# Interface chemistry of a minibinder against CutA

The target was the divalent cation tolerance protein CutA from Nanopusillaceae.

Target sequence: MIVIYLSVKNGDGINISRRILERKYAISIDIKKVETLYLEKDNIKEEDRELLIIKTREELFDKIEELIKEIYKNNIIEMYSINVDDANKDFLDLLEKETSIKKIKNA

Starting binder sequence: SEEEIERAMDRIMEVAEREVEDFARRQGIRVTATIDFYELEDGVVGMVYVYDERGRQRAVIRILVDFAGNVQVRERQ

Predicted structure:
Amino acid sequence: MIVIYLSVKNGDGINISRRILERKYAISIDIKKVETLYLEKDNIKEEDRELLIIKTREELFDKIEELIKEIYKNNIIEMYSINVDDANKDFLDLLEKETSIKKIKNA
Amino acid sequence: SEEEIERAMDRIMEVAEREVEDFARRQGIRVTATIDFYELEDGVVGMVYVYDERGRQRAVIRILVDFAGNVQVRERQ
Repeated sequence: MIVIYLSVKNGDGINISRRILERKYAISIDIKKVETLYLEKDNIKEEDRELLIIKTREELFDKIEELIKEIYKNNIIEMYSINVDDANKDFLDLLEKETSIKKIKNA
Repeated sequence: SEEEIERAMDRIMEVAEREVEDFARRQGIRVTATIDFYELEDGVVGMVYVYDERGRQRAVIRILVDFAGNVQVRERQ
């Protein structure tokens, strides 16, 4: 499993999260309001953003990115993932059962 | 449809062969690889696991082929 960290514009978190969950690309998403400081050329800029913490499968990363690019017309702010080494079994079982992906058994 | 899935899997295998050969060449090593396939509503994902001669995982290559024929490839270590 992976956790995706996705920065979205302030106010967009709920709608984007609903679209991801409706397609079963993830099973849970935390939404946090954050202040982000970032470099723009030689200046430190500050803005309000929302941070989505998306619990999903590595196999679904590209489908989530595709969806976000559609919403933002290819102007994604920040999207990255980390691998999860371990999690409780019931959560891993839920992740496998409820996401829109099925392993294909080779002949 | 099963026909679309089979075509996408065949396409993934073609792409994976090239990507694994390119990885081995860039790294100057001999590798083996395995592929797991996953069905999505509108395509197939191939998860390619690349191992060196000692059996250590050296890369993971994700290959997405949608049923419209678009291909996306992402490599990580």

All structures and binding outcomes described here were computed predictions, and none was measured.

## The binder's first and third strands

The first design put arginine in place of Met13, tryptophan in place of Tyr38 and alanine in place of Gly43. Only Tyr38, on the first strand, had held steady contacts, lying against the target's Glu59, Ile101, Lys102 and Lys103. The variant was predicted to bind better and became the current lead. Trp38 kept those partners and reached the target's Arg57, while Arg13 grazed its Ala107. The larger ring plausibly covered more surface, although no mutation was tested alone.

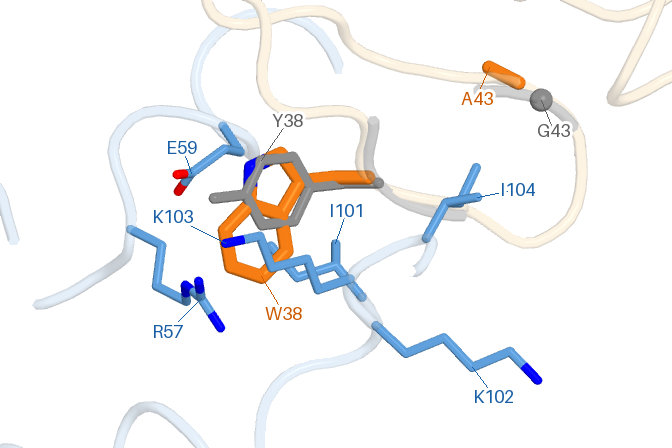
Tryptophan in place of Tyr38 and alanine in place of Gly43, with target Arg57, Glu59 and Ile101 to Ile104 (old side chains gray, new ones orange, target residues blue). These views use one predicted model apiece and draw its polar contacts as dashes; the description keeps to bonds found in a majority of the models.

Next came phenylalanine in place of Leu64, a third-strand residue resting on the target's Lys63. The mutation seemed to help predicted binding and was carried forward. Phe64 spread across the target's Asp62, Lys63 and Glu66, and binder Glu41 gained hydrogen bonds to target Tyr25 and Lys63. Packing against the carbon portions of the charged side chains may have outweighed the salt bridges lost nearby.

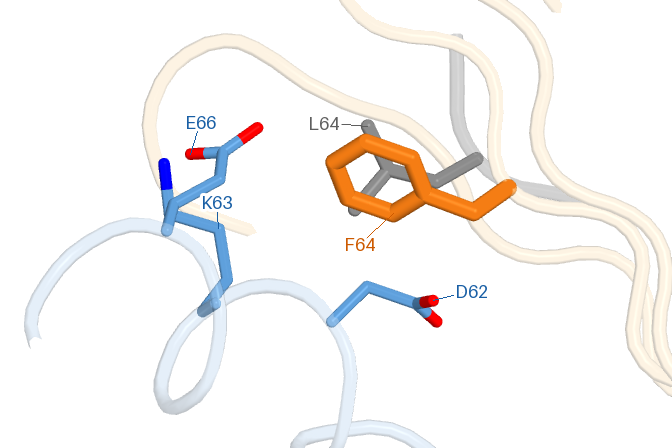
Phenylalanine in place of Leu64, with target Asp62, Lys63 and Glu66.

Phenylalanine was then tried in place of Leu40, which touched the target's Lys63 and Ile101. Incorporating it left predicted affinity about the same, and it was not retained. The ring added target Leu60, and binder Asp42 regained a salt bridge to target Lys63, but the loss of Glu41's hydrogen bonds perhaps cancelled these gains.

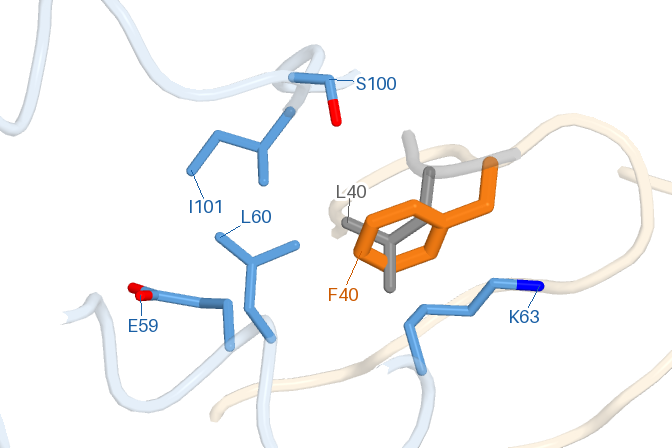
Phenylalanine in place of Leu40, with target Leu60, Lys63 and Ile101.

The following design had glutamine in place of Met9 and tyrosine in place of Arg62. Met9, in the binder's helix, had touched target Ile104 and Ala107, while Arg62 lay on target Phe61 and Glu58 and paired with Asp62. This variant performed far worse than the current lead in the prediction. Gln9 retained only Ile104, and Tyr62 only Glu58. Either reduced packing or the missing positive charge could have been responsible.

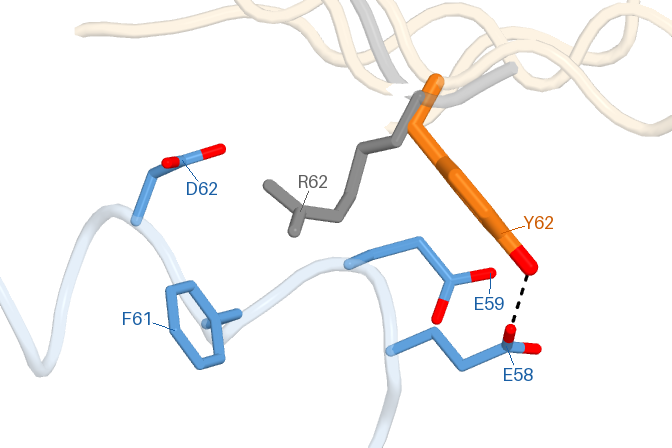
Tyrosine in place of Arg62, with target Glu58, Phe61 and Asp62.

Alanine in place of Arg13 was combined with glutamate in place of Phe37. Arg13 had brushed target Ala107, and Phe37 had packed against Ile104 and Ala107 while hydrogen-bonding to Ile104, backbone to backbone. The variant was predicted to bind about as well as the current lead, which stood. Both positions lost Ala107, but Glu37 kept the packing and backbone bond to Ile104, suggesting that an aromatic ring was dispensable there.

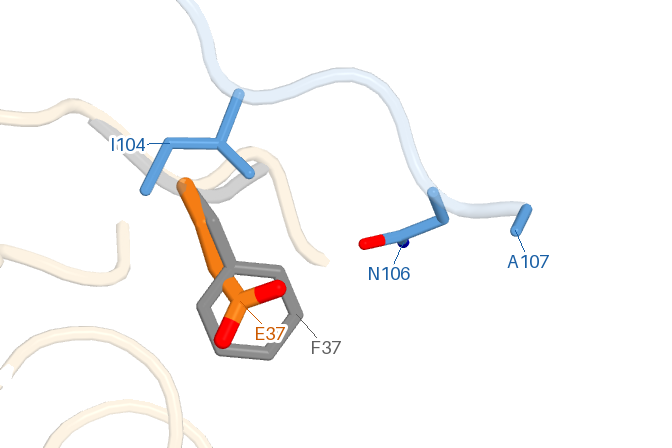
Glutamate in place of Phe37, with target Ile104, Asn106 and Ala107.

## The sheet facing the target's helix

One design placed phenylalanine, histidine and lysine in place of Arg62, Phe64 and Gln72, respectively. The old residues all met target Asp62, through a salt bridge, packing and a glancing contact. Together the mutations seemed to hurt predicted binding severely. Phe62 touched only target Glu58 and His64 only Lys63, losses that a new salt bridge from Lys72 to target Glu66 apparently could not offset.

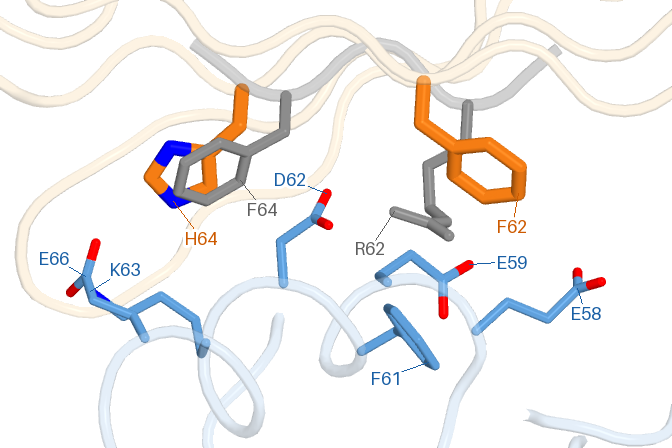
Histidine in place of Phe64 and phenylalanine in place of Arg62, with target Glu58, Phe61, Asp62, Lys63 and Glu66.

Asparagine in place of Glu39 accompanied tyrosine in place of Arg76. Glu39 had bonded to the backbone of target Lys102 and touched Ile104; Arg76, on the fourth strand, had formed a salt bridge with target Glu58 and a hydrogen bond with Asn83. Incorporating both sharply reduced predicted affinity. Asn39 preserved its contacts, whereas Tyr76 only skimmed its partners, making the lost arginine the likelier cause.

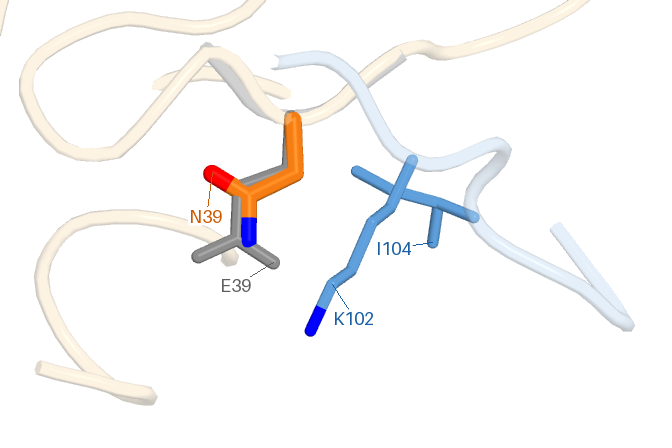
Asparagine in place of Glu39, with target Lys102 and Ile104.

Tyrosine was introduced in place of Glu41, the loop residue bonded to target Tyr25 and Lys63, with arginine in place of Met47, which lay on target Glu58 and Glu59 from the second strand. The modelled variant performed far worse than the current lead. It could not be placed reliably on the target, so no contacts were available to explain the result.

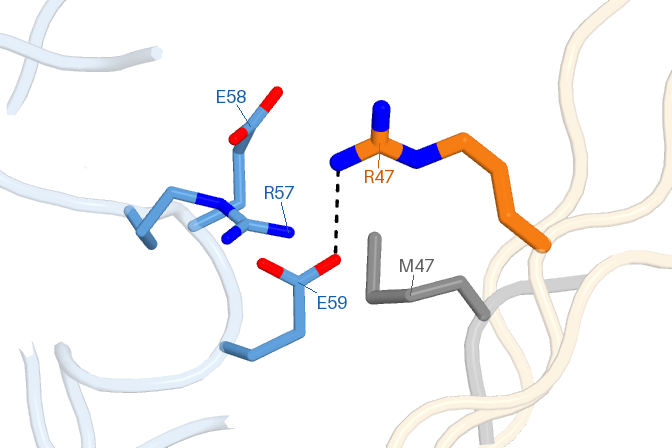
Arginine in place of Met47, with target Arg57, Glu58 and Glu59.

## The first strand and the target's tail

Methionine in place of Phe37, the neighbour of target Ile104 and Ala107, was paired with phenylalanine in place of Leu40, beside target Lys63 and Ile101. This variant was predicted to bind better and became the current lead. Met37 kept the old contacts, Phe40 again reached target Leu60, and binder Glu39 gained a salt bridge to target Lys102. Since Phe40 alone had been neutral, the gain probably required Met37, whose flexibility may have let the strand settle against the tail.

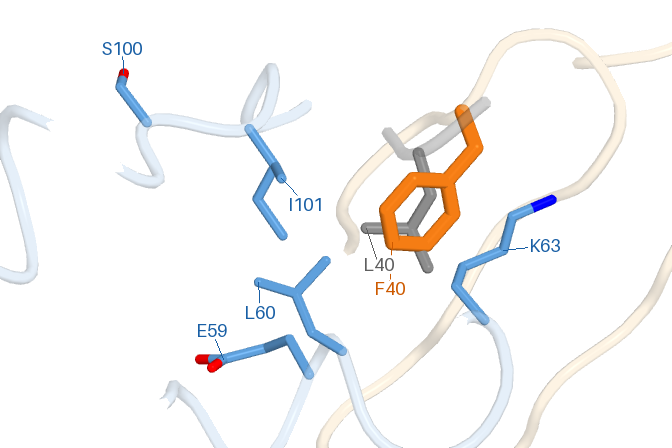
Phenylalanine in place of Leu40, with target Leu60, Lys63 and Ile101.

The next design had isoleucine in place of Met37, still against target Ile104 and Ala107, and arginine in place of Val60, which just reached target Glu58. The pair seemed to hurt predicted binding greatly. Ile37 kept its contacts, and Arg60 bonded to target Glu58 and Asn83, but binder Arg76 lost its hydrogen bond to Asn83 and Glu39 its salt bridge. The added arginine may have competed with Arg76, though a cost from the branched isoleucine could not be excluded.

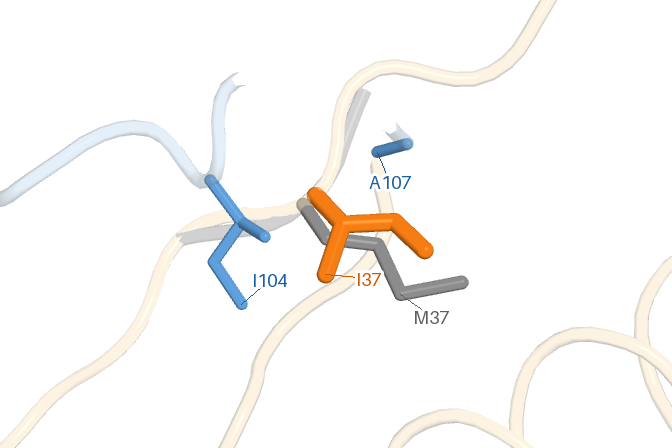
Isoleucine in place of Met37, with target Ile104 and Ala107.

## The loop and the central strands

Aspartate in place of Glu41, tyrosine in place of Asp42 and serine in place of Met47 were tested together. Glu41 by then had no stable partner, Asp42 paired with target Lys63, and Met47 covered target Glu58 and Glu59. Incorporating them greatly reduced predicted affinity. No dependable binding mode emerged, possibly because a salt bridge and the methionine's packing were removed at once.

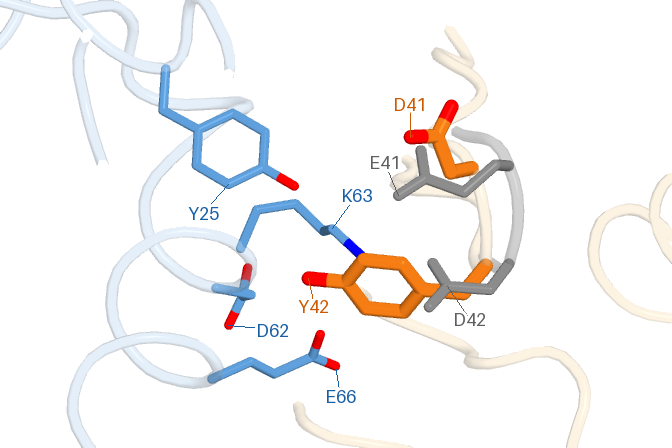
Tyrosine in place of Asp42 and aspartate in place of Glu41, laid onto the earlier design's pose, with target Tyr25, Asp62, Lys63 and Glu66.

Threonine in place of Ile5, at the fringe of target Ile104, came with isoleucine in place of Arg62, the partner of target Phe61 and Asp62. The variant was computed to perform far worse than the current lead. Thr5 remained peripheral, and Ile62 scarcely reached Asp62. Binder Arg74 took over the vacated contacts, apparently without making up for Arg62.

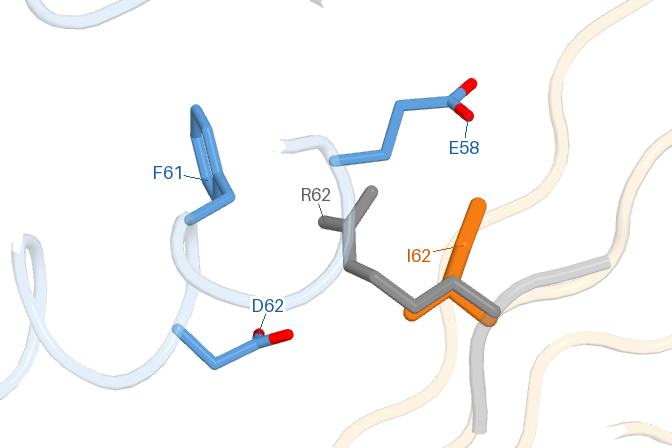
Isoleucine in place of Arg62, with target Glu58, Phe61 and Asp62.

## The first strand and the edges of the interface

Aspartate in place of Met37, beside target Ile104 and Ala107, was combined with histidine in place of Phe40, which rested on target Leu60, Lys63 and Ile101. The variant was predicted to bind far worse. His40 added target Tyr25 and Ser100, but Asp37 lost Ala107 and Glu39 its salt bridge. Because glutamate had been tolerated at position 37, a polar ring among hydrophobic neighbours was a plausible cause, although the shorter aspartate may also have contributed.

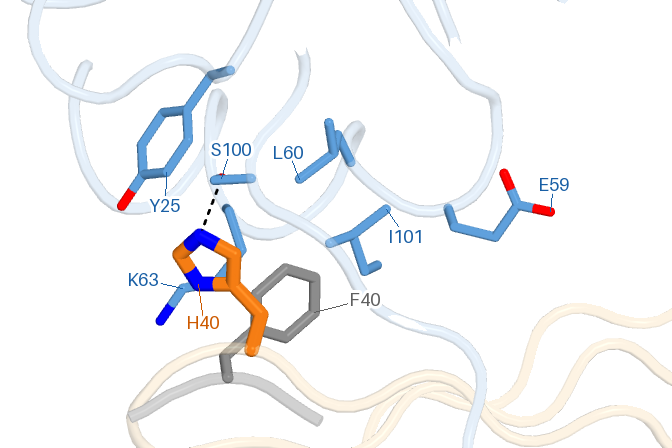
Histidine in place of Phe40, with target Tyr25, Leu60, Lys63, Ser100 and Ile101.

Another design had tryptophan in place of Ile5, aspartate in place of Trp38 and histidine in place of Gln72. Trp38 had spanned target Arg57, Glu59 and Ile101 to Lys103, while the other residues were marginal. These mutations seemed very harmful to predicted binding. Asp38 paired with target Lys103, but binder Asp36 lost that partner. The smaller side chain also gave up packing and brought negative charge near target Glu59, which probably explained much of the loss.

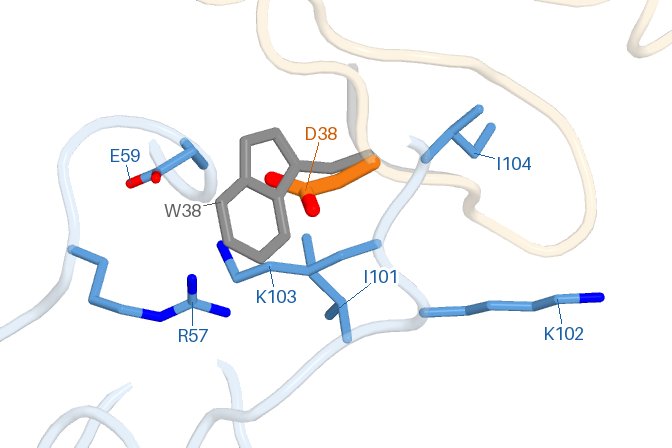
Aspartate in place of Trp38, with target Arg57, Glu59 and Ile101 to Ile104.

Methionine in place of Val60, near target Glu58, was tried with proline in place of Asp66, which sat close to the like-charged target Glu66. Incorporating them reduced predicted affinity. Both new residues made only faint contact, and binder Arg76 stopped packing against target Asn83. Proline removed the repulsion but may have distorted the third strand.

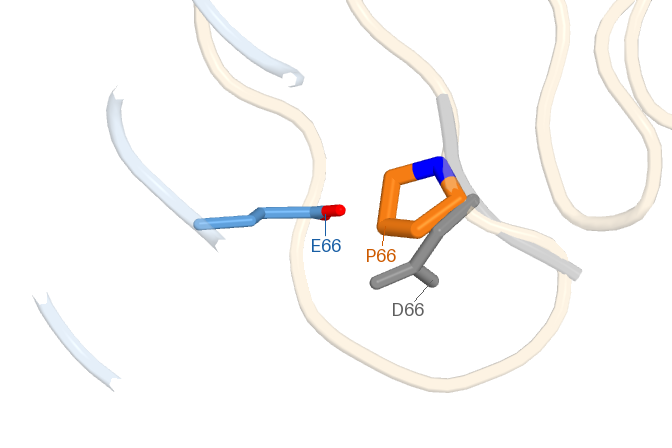
Proline in place of Asp66, with target Glu66.

## Residues across the sheet

Arginine in place of Met47, over target Glu58 and Glu59, was then tested alone. The variant performed far worse than the current lead in the prediction, with no credible docked arrangement. This mutation was therefore sufficient for the loss. Despite its acidic surroundings, the position seemed to need uncharged packing, perhaps because it was too enclosed for arginine.

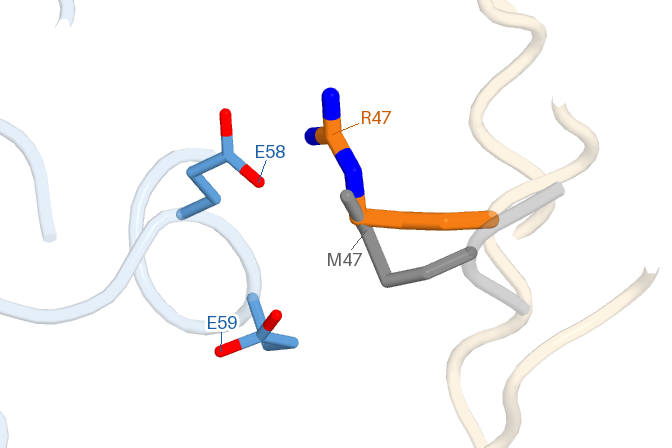
Arginine in place of Met47, with target Glu58 and Glu59.

Leucine in place of Arg62 and histidine in place of Arg76 altered the residues paired with target Asp62 and Glu58, respectively. The variant was predicted to bind far worse. Its position on the target was uncertain, consistent with a need for long cationic side chains along this acidic helix.

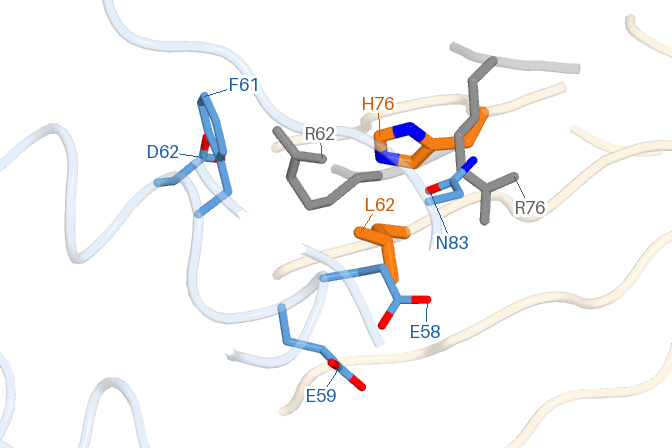
Leucine in place of Arg62 and histidine in place of Arg76, with target Glu58, Phe61, Asp62 and Asn83.

Histidine in place of Trp38, arginine in place of Phe40 and asparagine in place of Met47 changed residues that together covered target Arg57 to Leu60, Lys63 and Ile101 to Lys103. The combination seemed to hurt predicted binding severely. No trustworthy complex resulted, probably because much of the central packing surface had become polar.

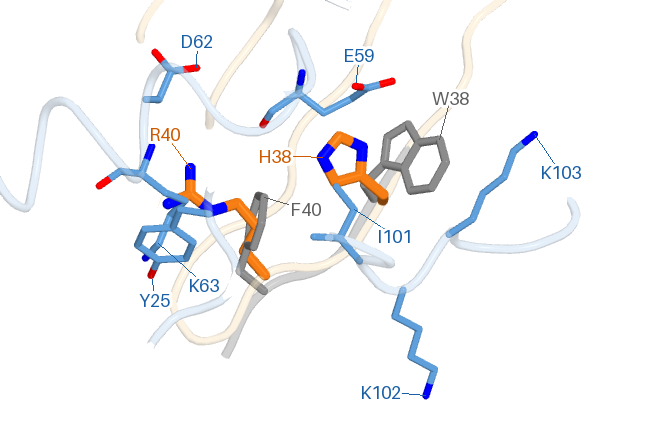
Histidine in place of Trp38 and arginine in place of Phe40, laid onto the earlier design's pose, with target Glu59, Lys63 and Ile101 to Lys103.

## The interface as a whole

The best design carried Arg13, Met37, Trp38, Phe40, Ala43 and Phe64. It was predicted to bind far better than the starting design, through a confidently modelled interface.

Final binder sequence: SEEEIERAMDRIREVAEREVEDFARRQGIRVTATIDMWEFEDAVVGMVYVYDERGRQRAVIRIFVDFAGNVQVRERQ

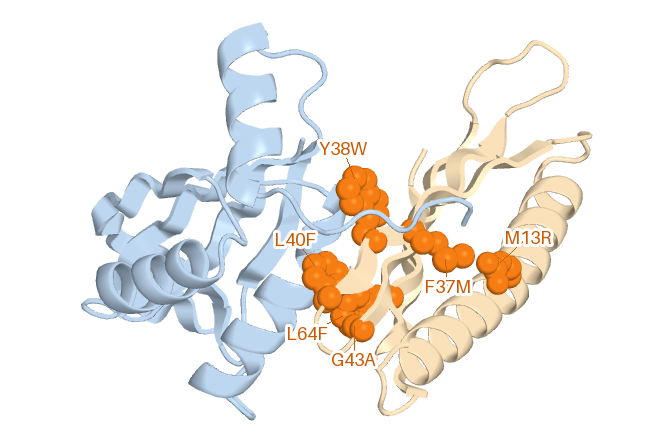
The final complex, with the target pale blue, the binder pale orange and side chains differing from the start as orange spheres.

The predictions favored a binder whose first strand paired with the backbone of target Lys102 and Ile104 through positions 39 and 37, with methionine at 37 in the best combination. They favored large hydrophobic side chains across the middle of the sheet: tryptophan at 38, phenylalanine or leucine at 40, methionine at 47 and phenylalanine at 64. Around these, binder Arg62 and Arg76 met target Asp62 and Glu58, while binder Asp36, Glu39 and Asp42 met target Lys103, Lys102 and Lys63.

The clearest mutation to avoid was arginine at 47. Designs that replaced Arg62 or Arg76, put small or polar residues at 38, 40, 47 or 64, or placed proline at 66 were also disfavored, although these changes always came with others. For this highly charged target, the predictions favored preserving hydrophobic packing and the established salt bridges over adding new polar contacts.